User: The target is a DNA binding protein from unclassified Caudoviricetes.

Target sequence: MSEQTPYPQNRRLADARDDILTVHEFLDWCESQDIVLATPDDRDRLVKISEDTVTLVERSFGIDSAAVEAERRAMLESLRRPA

Starting nanobody, numbered sequentially along the chain: QVQLVESGGGSVQAGGSLRLSCAASGQTSSLKLVGWFRQAPGKEREGVAALYIYYGVPYYADSVKGRFTVSLDNAKNTVYLQMNSLKPEDTALYYCAASKGYRRSRVLSDDYDYWGQGTQVTVSA

The predicted pose of the binder on its target:
């Protein structure tokens, strides 16, 4: 009995997308106010995060952005007709 | 800097269908949201549909739900509005608009940064 849950990361993304969009609007507001996200380095100095916004927001919802992209490639390949 | 050009408007009998296109050019990678608006003579402009580009999440006004479908062709940088079961009340000048931000209002024209010139849709009884 094989159990297949194809594309589980994209499923998580779809389930959370309204909340994700709300967080994005908040981050856009932060940018408009010159508010930035920063984390301490190994000397406790605050350094602006370098992670892109999509990756950051998805990670906060327990979603791995690289896995989402790999699943999307697999979905697209499944629609092609290879020889 | 982004330019939006609508096309596909025209005249159709009630119950008919039209597909509008919105071709985007310029720095389109900055866009997060595309909206479709319409304005009938003597009325305020109203939002009818929107699409979050990266997430593919659509929104529809209650007056068009089930009749209109918004979609995106990334290869052509083109957003479509498929309008089915058209009614005379749908007669309006239709505009494509785009935003650089994630706007949860979706239907407030002040939230959109770029606008097309519009394409006329006329639905006869």
């Amino acid at each position: 009995m094989s159990e297949q849950t194809p594309y589980p990361q994209n499923r998580r993304l779809a389930d959370a997308r309204d909340d994700i969009l709300t967080v994005h609007e908040f981050l856009d507001w932060c940018e408009s106010q010159d508010i930035v996200l920063a984390t301490p380095d190994d000397r406790d100095r605050l350094v602006k995060i370098s992670e892109d916004t999509v990756t950051l927001v998805e990670r906060s919802f327990g979603i791995d952005s690289a896995a989402v992209e790999a699943e999307r490639r697999a979905m697209l390949e499944s629609l092609r007709r290879p020889a | 800097q982004v330019q939006l050009v609508e096309s596909g408007g025209g005249s159709v009998q009630a119950g008919g269908s039209l597909r509008l296109s919105c071709a985007a050019s310029g720095q389109t990678s900055s866009l997060k949201l595309v909206g479709w608006f319409r304005q009938a003579p003597g009325k305020e402009r109203e939002g009818v549909a929107a699409l979050y580009i990266y997430y593919g999440v659509p929104y529809y006004a209650d007056s068009v739900k089930g009749r209109f479908t918004v979609s995106l062709d990334n290869a052509k940088n083109t957003v479509y509005l498929q309008m089915n079961s058209l009614k005379p009340e749908d007669t309006a000048l239709y505009y494509c608009a785009a935003s650089k931000g994630y706007r949860r209002s979706r239907v407030l024209s002040d939230d959109y940064d770029y606008w097309g010139q519009g394409t006329q849709v006329t639905v006869s009884a």

Advisor: All the complexes are computed models, so the binding outcomes are predicted rather than measured.

User: What does S99A/Y102W in the binder's CDR3 do?

Advisor: The starting nanobody has no reliable pose, so its contacts are unknown. This pair is expected to reduce affinity. The variant cannot be placed reliably either, and the start remains the reference.

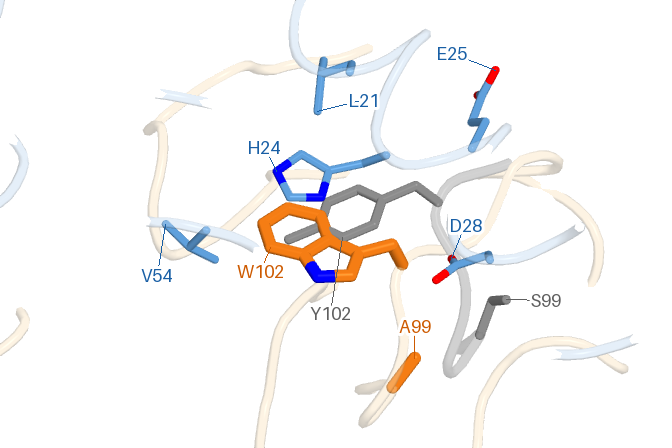
S99A/Y102W is shown near target L21, H24, E25 and D28, with old side chains gray, new ones orange and target residues blue. Dashes in these pictures mark polar contacts in a single prediction; a bond that most other predictions lack is treated as absent in the text.

User: What about G101R/R103S, shifting an arginine along that loop?

Advisor: The modelled interaction gets weaker. With neither pose dependable, no contact can explain why.

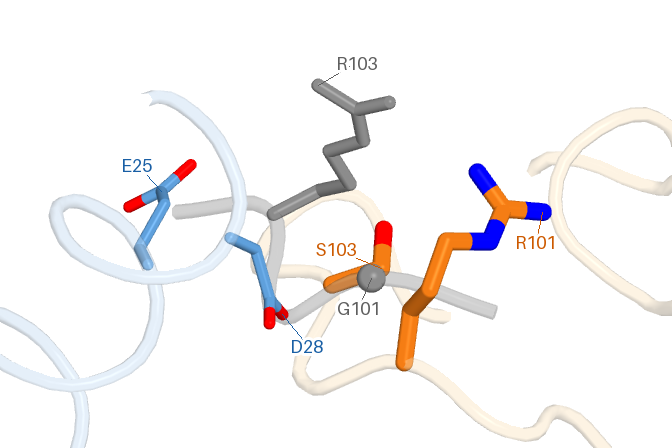
G101R/R103S is shown with target E25 and D28.

User: And Y52R/R104G, across CDR2 and CDR3?

Advisor: Predicted affinity falls, and the binding geometry is still uncertain.

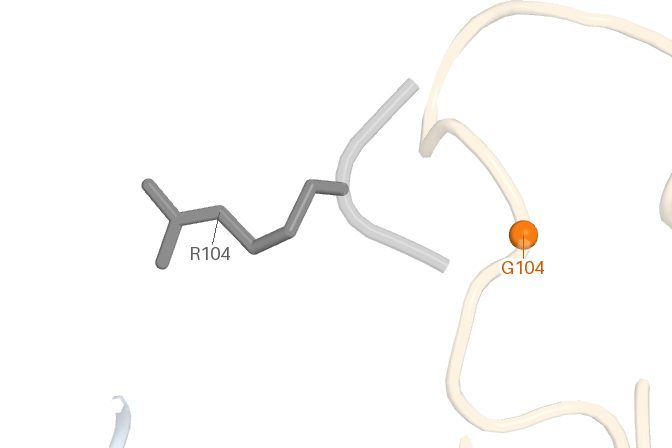
R104G is shown with the old binder overlaid on the new pose and no target residue close enough to draw.

User: How does V57Y/Y102G fare?

Advisor: Adding a tyrosine to CDR2 while removing one from CDR3 is expected to reduce affinity. Again, no trustworthy pose emerges.

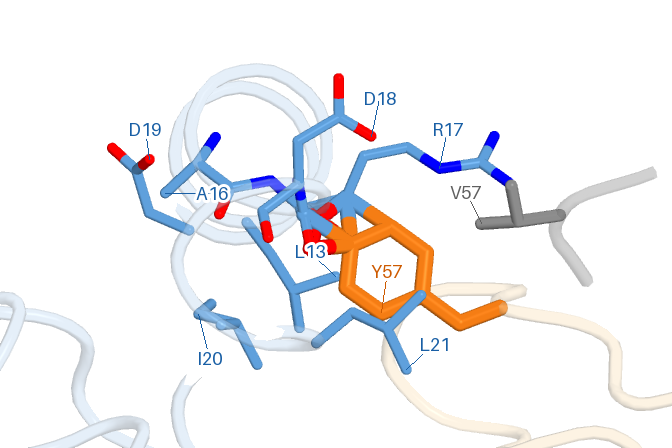
V57Y is shown near target L13, R17, I20 and L21.

User: What happens with Y54R/G101R/Y102W/R103S?

Advisor: The old residues have no established partners. The modelled interaction gets stronger, and this variant becomes the reference.

The binder now settles against the target's helices. In CDR2, R54 rests on target V54 and E58, forms salt bridges with E58 and E69, and makes a backbone hydrogen bond with target R72 despite their like charges. In CDR3, W102 lies against target L21, H24, E25 and D28, with a backbone hydrogen bond to D28. Binder R101 and S103 make only glancing contact.

Arginine plausibly suits the two glutamates better than tyrosine does. Y54R is also the only substitution absent from the earlier variants, but it is not isolated, so the credit belongs to the combination.

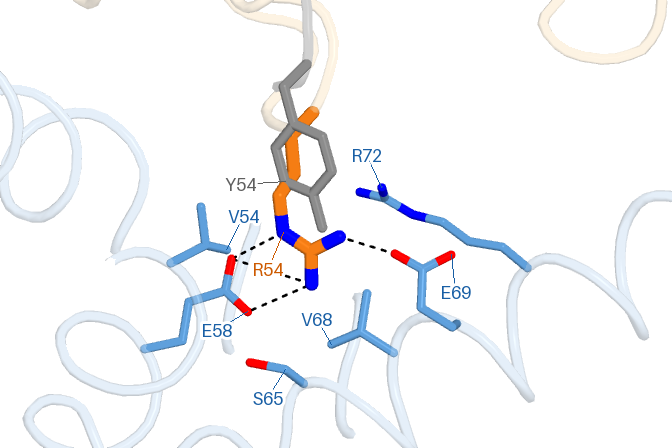
Y54R is shown among target V54, E58, E69 and R72.

User: What does Y55I/G56K do in CDR2?

Advisor: Binder Y55 nestles among target L13, R17, I20, L21 and H24, with hydrogen bonds to H24 and E58 and a backbone one to R17. Binder G56 just brushes R17. The pair is expected to reduce affinity, and the pose becomes uncertain. Isoleucine probably cannot replace the ring and hydroxyl, while lysine may repel target R17.

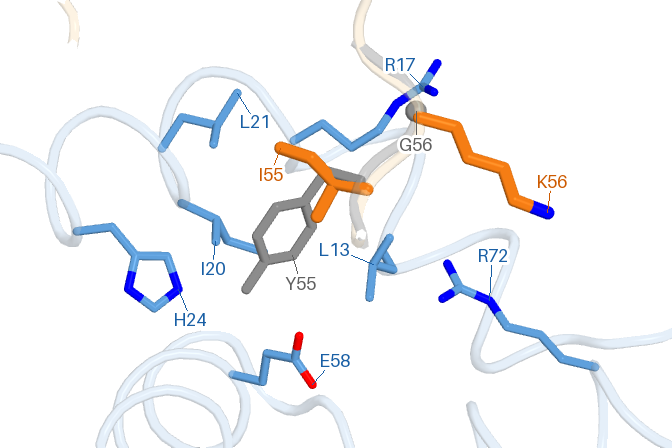
Y55I/G56K is overlaid on the earlier pose, near target L13, R17, H24 and E58.

User: And W102T/R104K?

Advisor: Binder W102 covers target L21, H24, E25 and D28, while binder R104 forms a salt bridge with E25. The modelled interaction gets much weaker, with no dependable pose. Threonine likely leaves much of that surface uncovered, and lysine may not reproduce arginine's geometry.

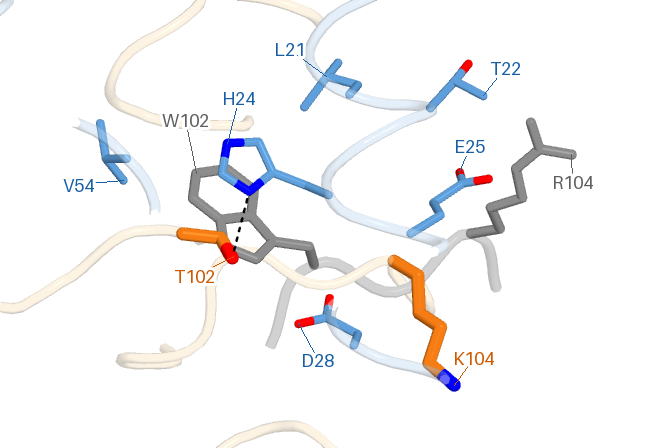
W102T/R104K is shown with target L21, H24, E25 and D28.

User: How about Y52L/W102Y/S103Y/R106T?

Advisor: All four old residues meet target E25: Y52 by a hydrogen bond, W102 by packing, S103 faintly and R106 by a salt bridge. Predicted affinity drops sharply, and the binder can no longer be placed reliably. Disturbing so many partners of one glutamate may be responsible.

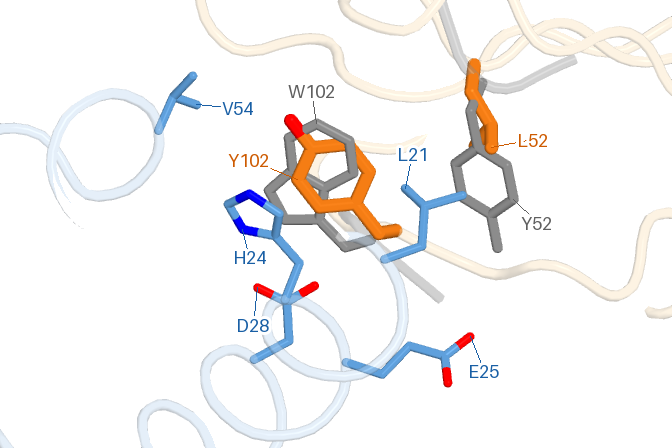
Y52L/W102Y is shown near target L21, H24, E25 and D28.

User: What comes of R101L/R104Y?

Advisor: Binder R101 grazes target D28, and binder R104 pairs with target E25. Replacing them is expected to reduce affinity. The leucine still grazes D28 and the tyrosine leans on E25, but the salt bridge is gone, suggesting that this acidic patch prefers positive charge.

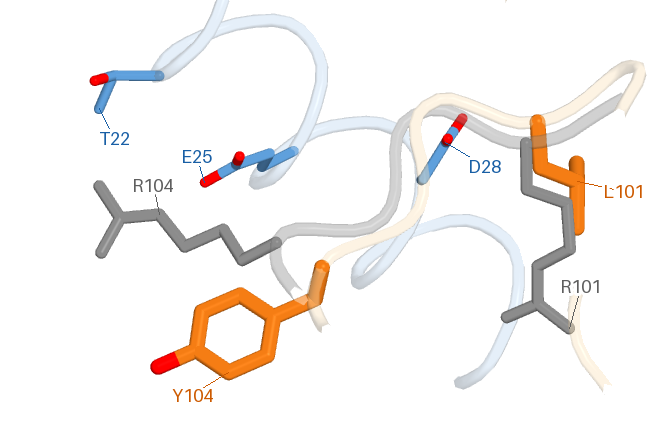
R101L/R104Y is shown beside target T22, E25 and D28.

User: What about K32R/G56D?

Advisor: K32, in CDR1, has no lasting contact, and binder G56 skims target R17. This pair is expected to enhance affinity and is carried into the reference. Binder D56 makes a backbone hydrogen bond with R17, while binder R32 just reaches target V54. That bond and a negative charge near arginine may help, though the two substitutions are not separated.

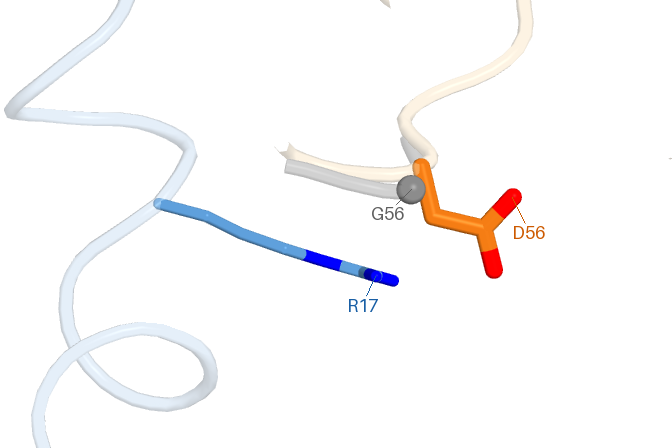
G56D is shown beside target R17.

User: And Y52I/D111N?

Advisor: Binder Y52 rests on target L21 and hydrogen-bonds to E25; D111, in CDR3, has no regular target partner. The modelled interaction gets weaker. Isoleucine hardly reaches L21 and lacks the hydroxyl for E25. Binder Y55 also loses target H24, and binder R106 loses its salt bridge. These losses apparently outweigh gains such as a hydrogen bond from binder S103 to target D28.

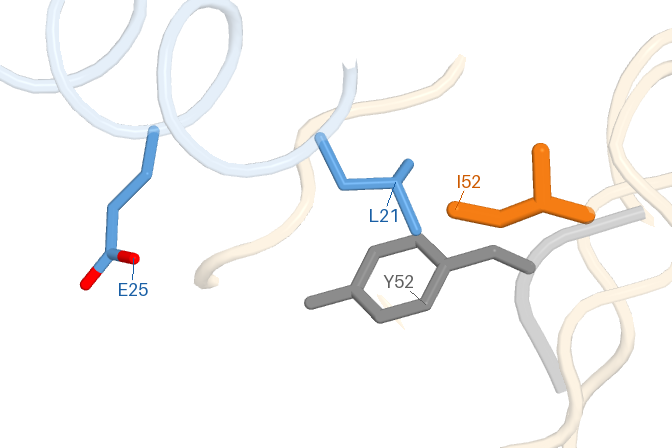
Y52I is shown with target L21 and E25.

User: What does S105R/V107L do?

Advisor: Neither CDR3 residue touches the target consistently. The modelled interaction gets stronger, making this the reference. The new side chains also lack steady contacts, although binder R101 now packs against target D28. A changed loop shape or extra positive charge near an acidic surface could contribute, but direct contacts do not explain the gain.

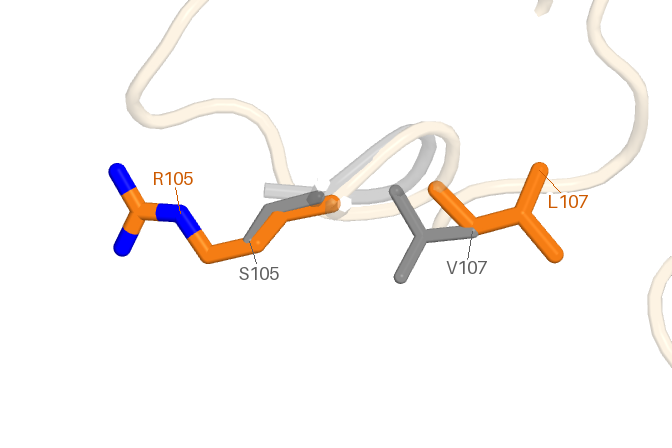
S105R/V107L is shown with no target residue close enough to draw.

User: How does Y55R/S103G fare?

Advisor: Binder Y55 sits among target L13, R17, I20, L21, H24 and E58, whereas binder S103 only brushes E25 and D28. The pair is expected to reduce affinity greatly, and no reliable pose remains. Arginine probably fits poorly in a partly hydrophobic site beside target R17, and glycine may loosen CDR3.

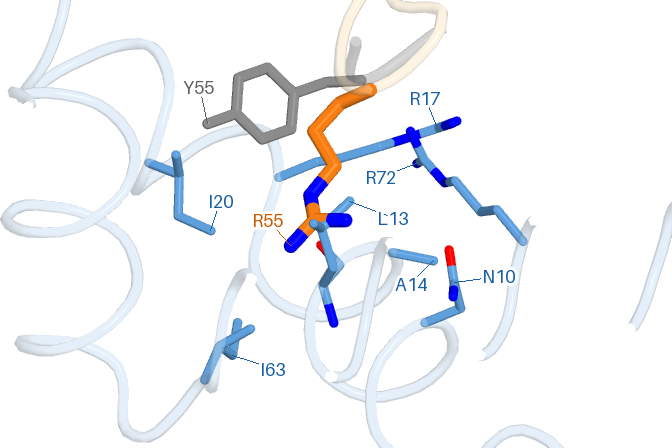
Y55R is overlaid on the earlier pose, near target L13, R17 and I20.

User: What about L33S/Y52I?

Advisor: L33, in CDR1, makes no steady target contact, while binder Y52 engages target L21 and E25. Predicted affinity declines. Isoleucine keeps only a faint touch on L21 and no bond to E25. Target D28 also loses its salt bridge to binder R101 and meets binder W102 instead. The lost polar contacts are a plausible cause.

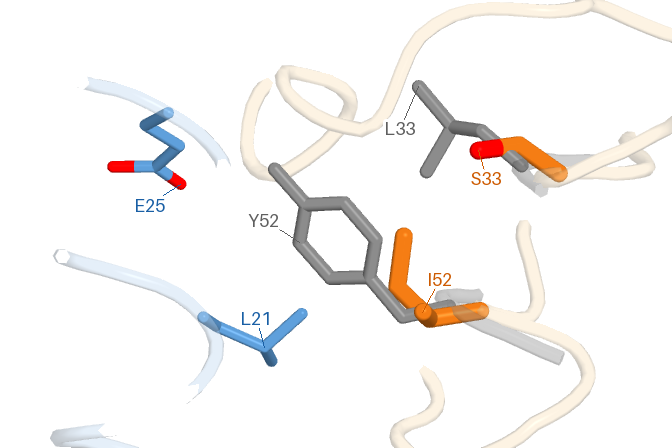
L33S/Y52I is shown with target L21 and E25.

User: And Y52I/K100I?

Advisor: Binder Y52 has those same partners, and K100, in CDR3, has no persistent one. The modelled interaction weakens. Here isoleucine does pack against target L21, yet the E25 hydrogen bond and binder R101's salt bridge are again missing. Hydrophobic contact alone seems insufficient.

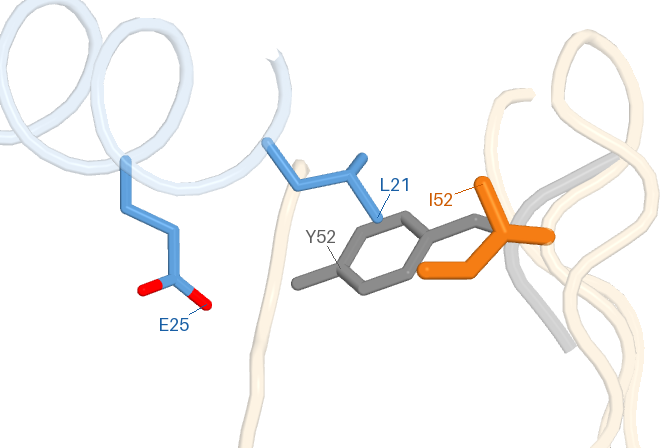
Y52I is shown beside target L21 and E25.

User: What happens with Y52I/S99A?

Advisor: Binder Y52 spans target L21 and E25, while binder S99 has no stable contact. A large reduction in affinity is expected. Isoleucine retains L21 but not E25, binder R101 releases target D28, and binder Y55 stops packing against target E58, although binder W102 gains contacts. These shifts do not clearly explain the size of the drop; S99 might support the loop's shape.

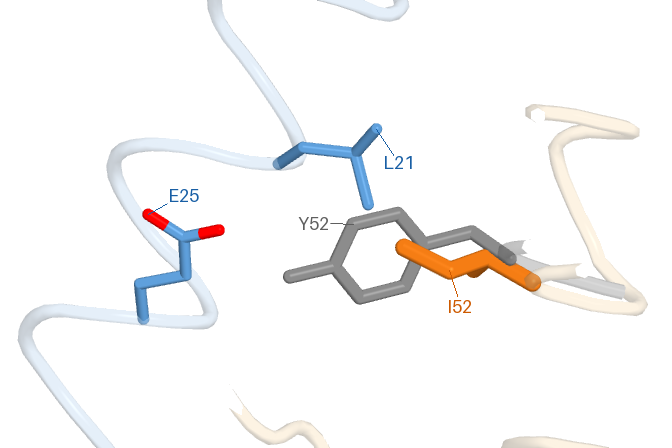
Y52I is shown near target L21 and E25.

User: How about R54Y/R101K/W102Y/S109E?

Advisor: Binder R54 forms salt bridges with target E58 and E69, and binder R101 with target D28. Binder W102 covers target L21 and H24, while binder S109 has no steady partner. The modelled interaction becomes far weaker, and the pose is unresolved. Removing the charge at binder position 54, shrinking the tryptophan and adding an acid against an acidic target could all contribute.

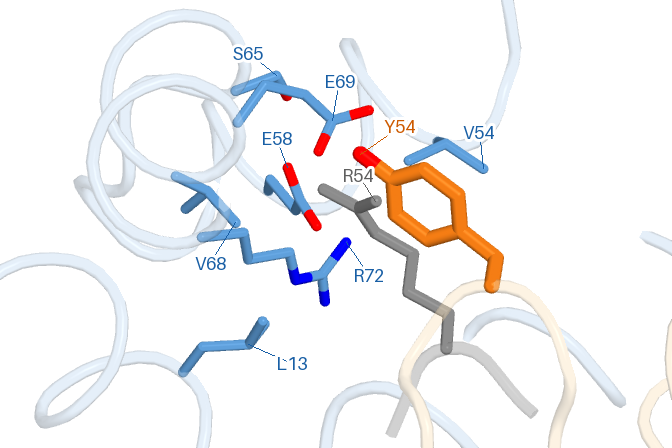
R54Y is shown among target V54, E58, E69 and R72.

User: Which design comes out best overall?

Advisor: It carries K32R/Y54R/G56D/G101R/Y102W/R103S/S105R/V107L. Its modelled interaction is far stronger than the starting nanobody's, with moderate confidence in the interface.

Final sequence: QVQLVESGGGSVQAGGSLRLSCAASGQTSSLRLVGWFRQAPGKEREGVAALYIRYDVPYYADSVKGRFTVSLDNAKNTVYLQMNSLKPEDTALYYCAASKRWSRRRLLSDDYDYWGQGTQVTVSA

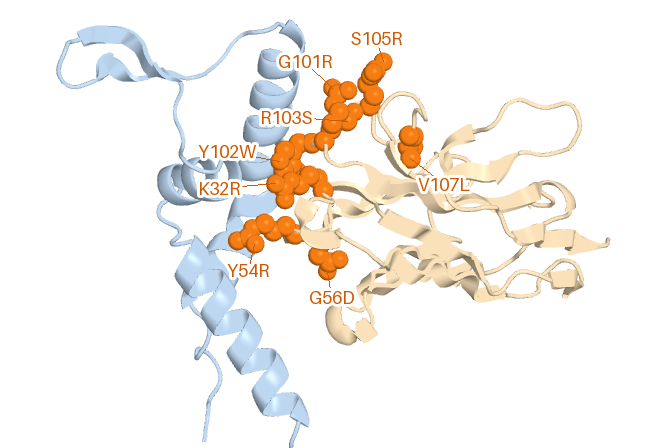
The final complex is shown with the target pale blue, the binder pale orange and side chains that differ from the start as orange spheres.

User: What does this target want from a binder?

Advisor: The predictions favor aromatic rings on the helical surface around target L21, flanked by arginines that meet its acidic residues. In CDR2, that means Y52 for target L21 and E25, R54 for target E58 and E69, and Y55 for the target's L13, I20 and L21 patch, with hydrogen bonds to H24 and E58. Binder D56 and V57 adjoin target R17.

In CDR3, they favor a broad W102 over target L21 and H24, R101 for target D28, and R104 and R106 for target E25. Binder R105 and L107 seem to help indirectly as a pair.

The predictions disfavor variants that replace binder Y52 or Y55, shrink W102, remove the salt-bridging arginines or put positive charge beside target R17. Because every variant combines substitutions, each single-position preference remains an inference.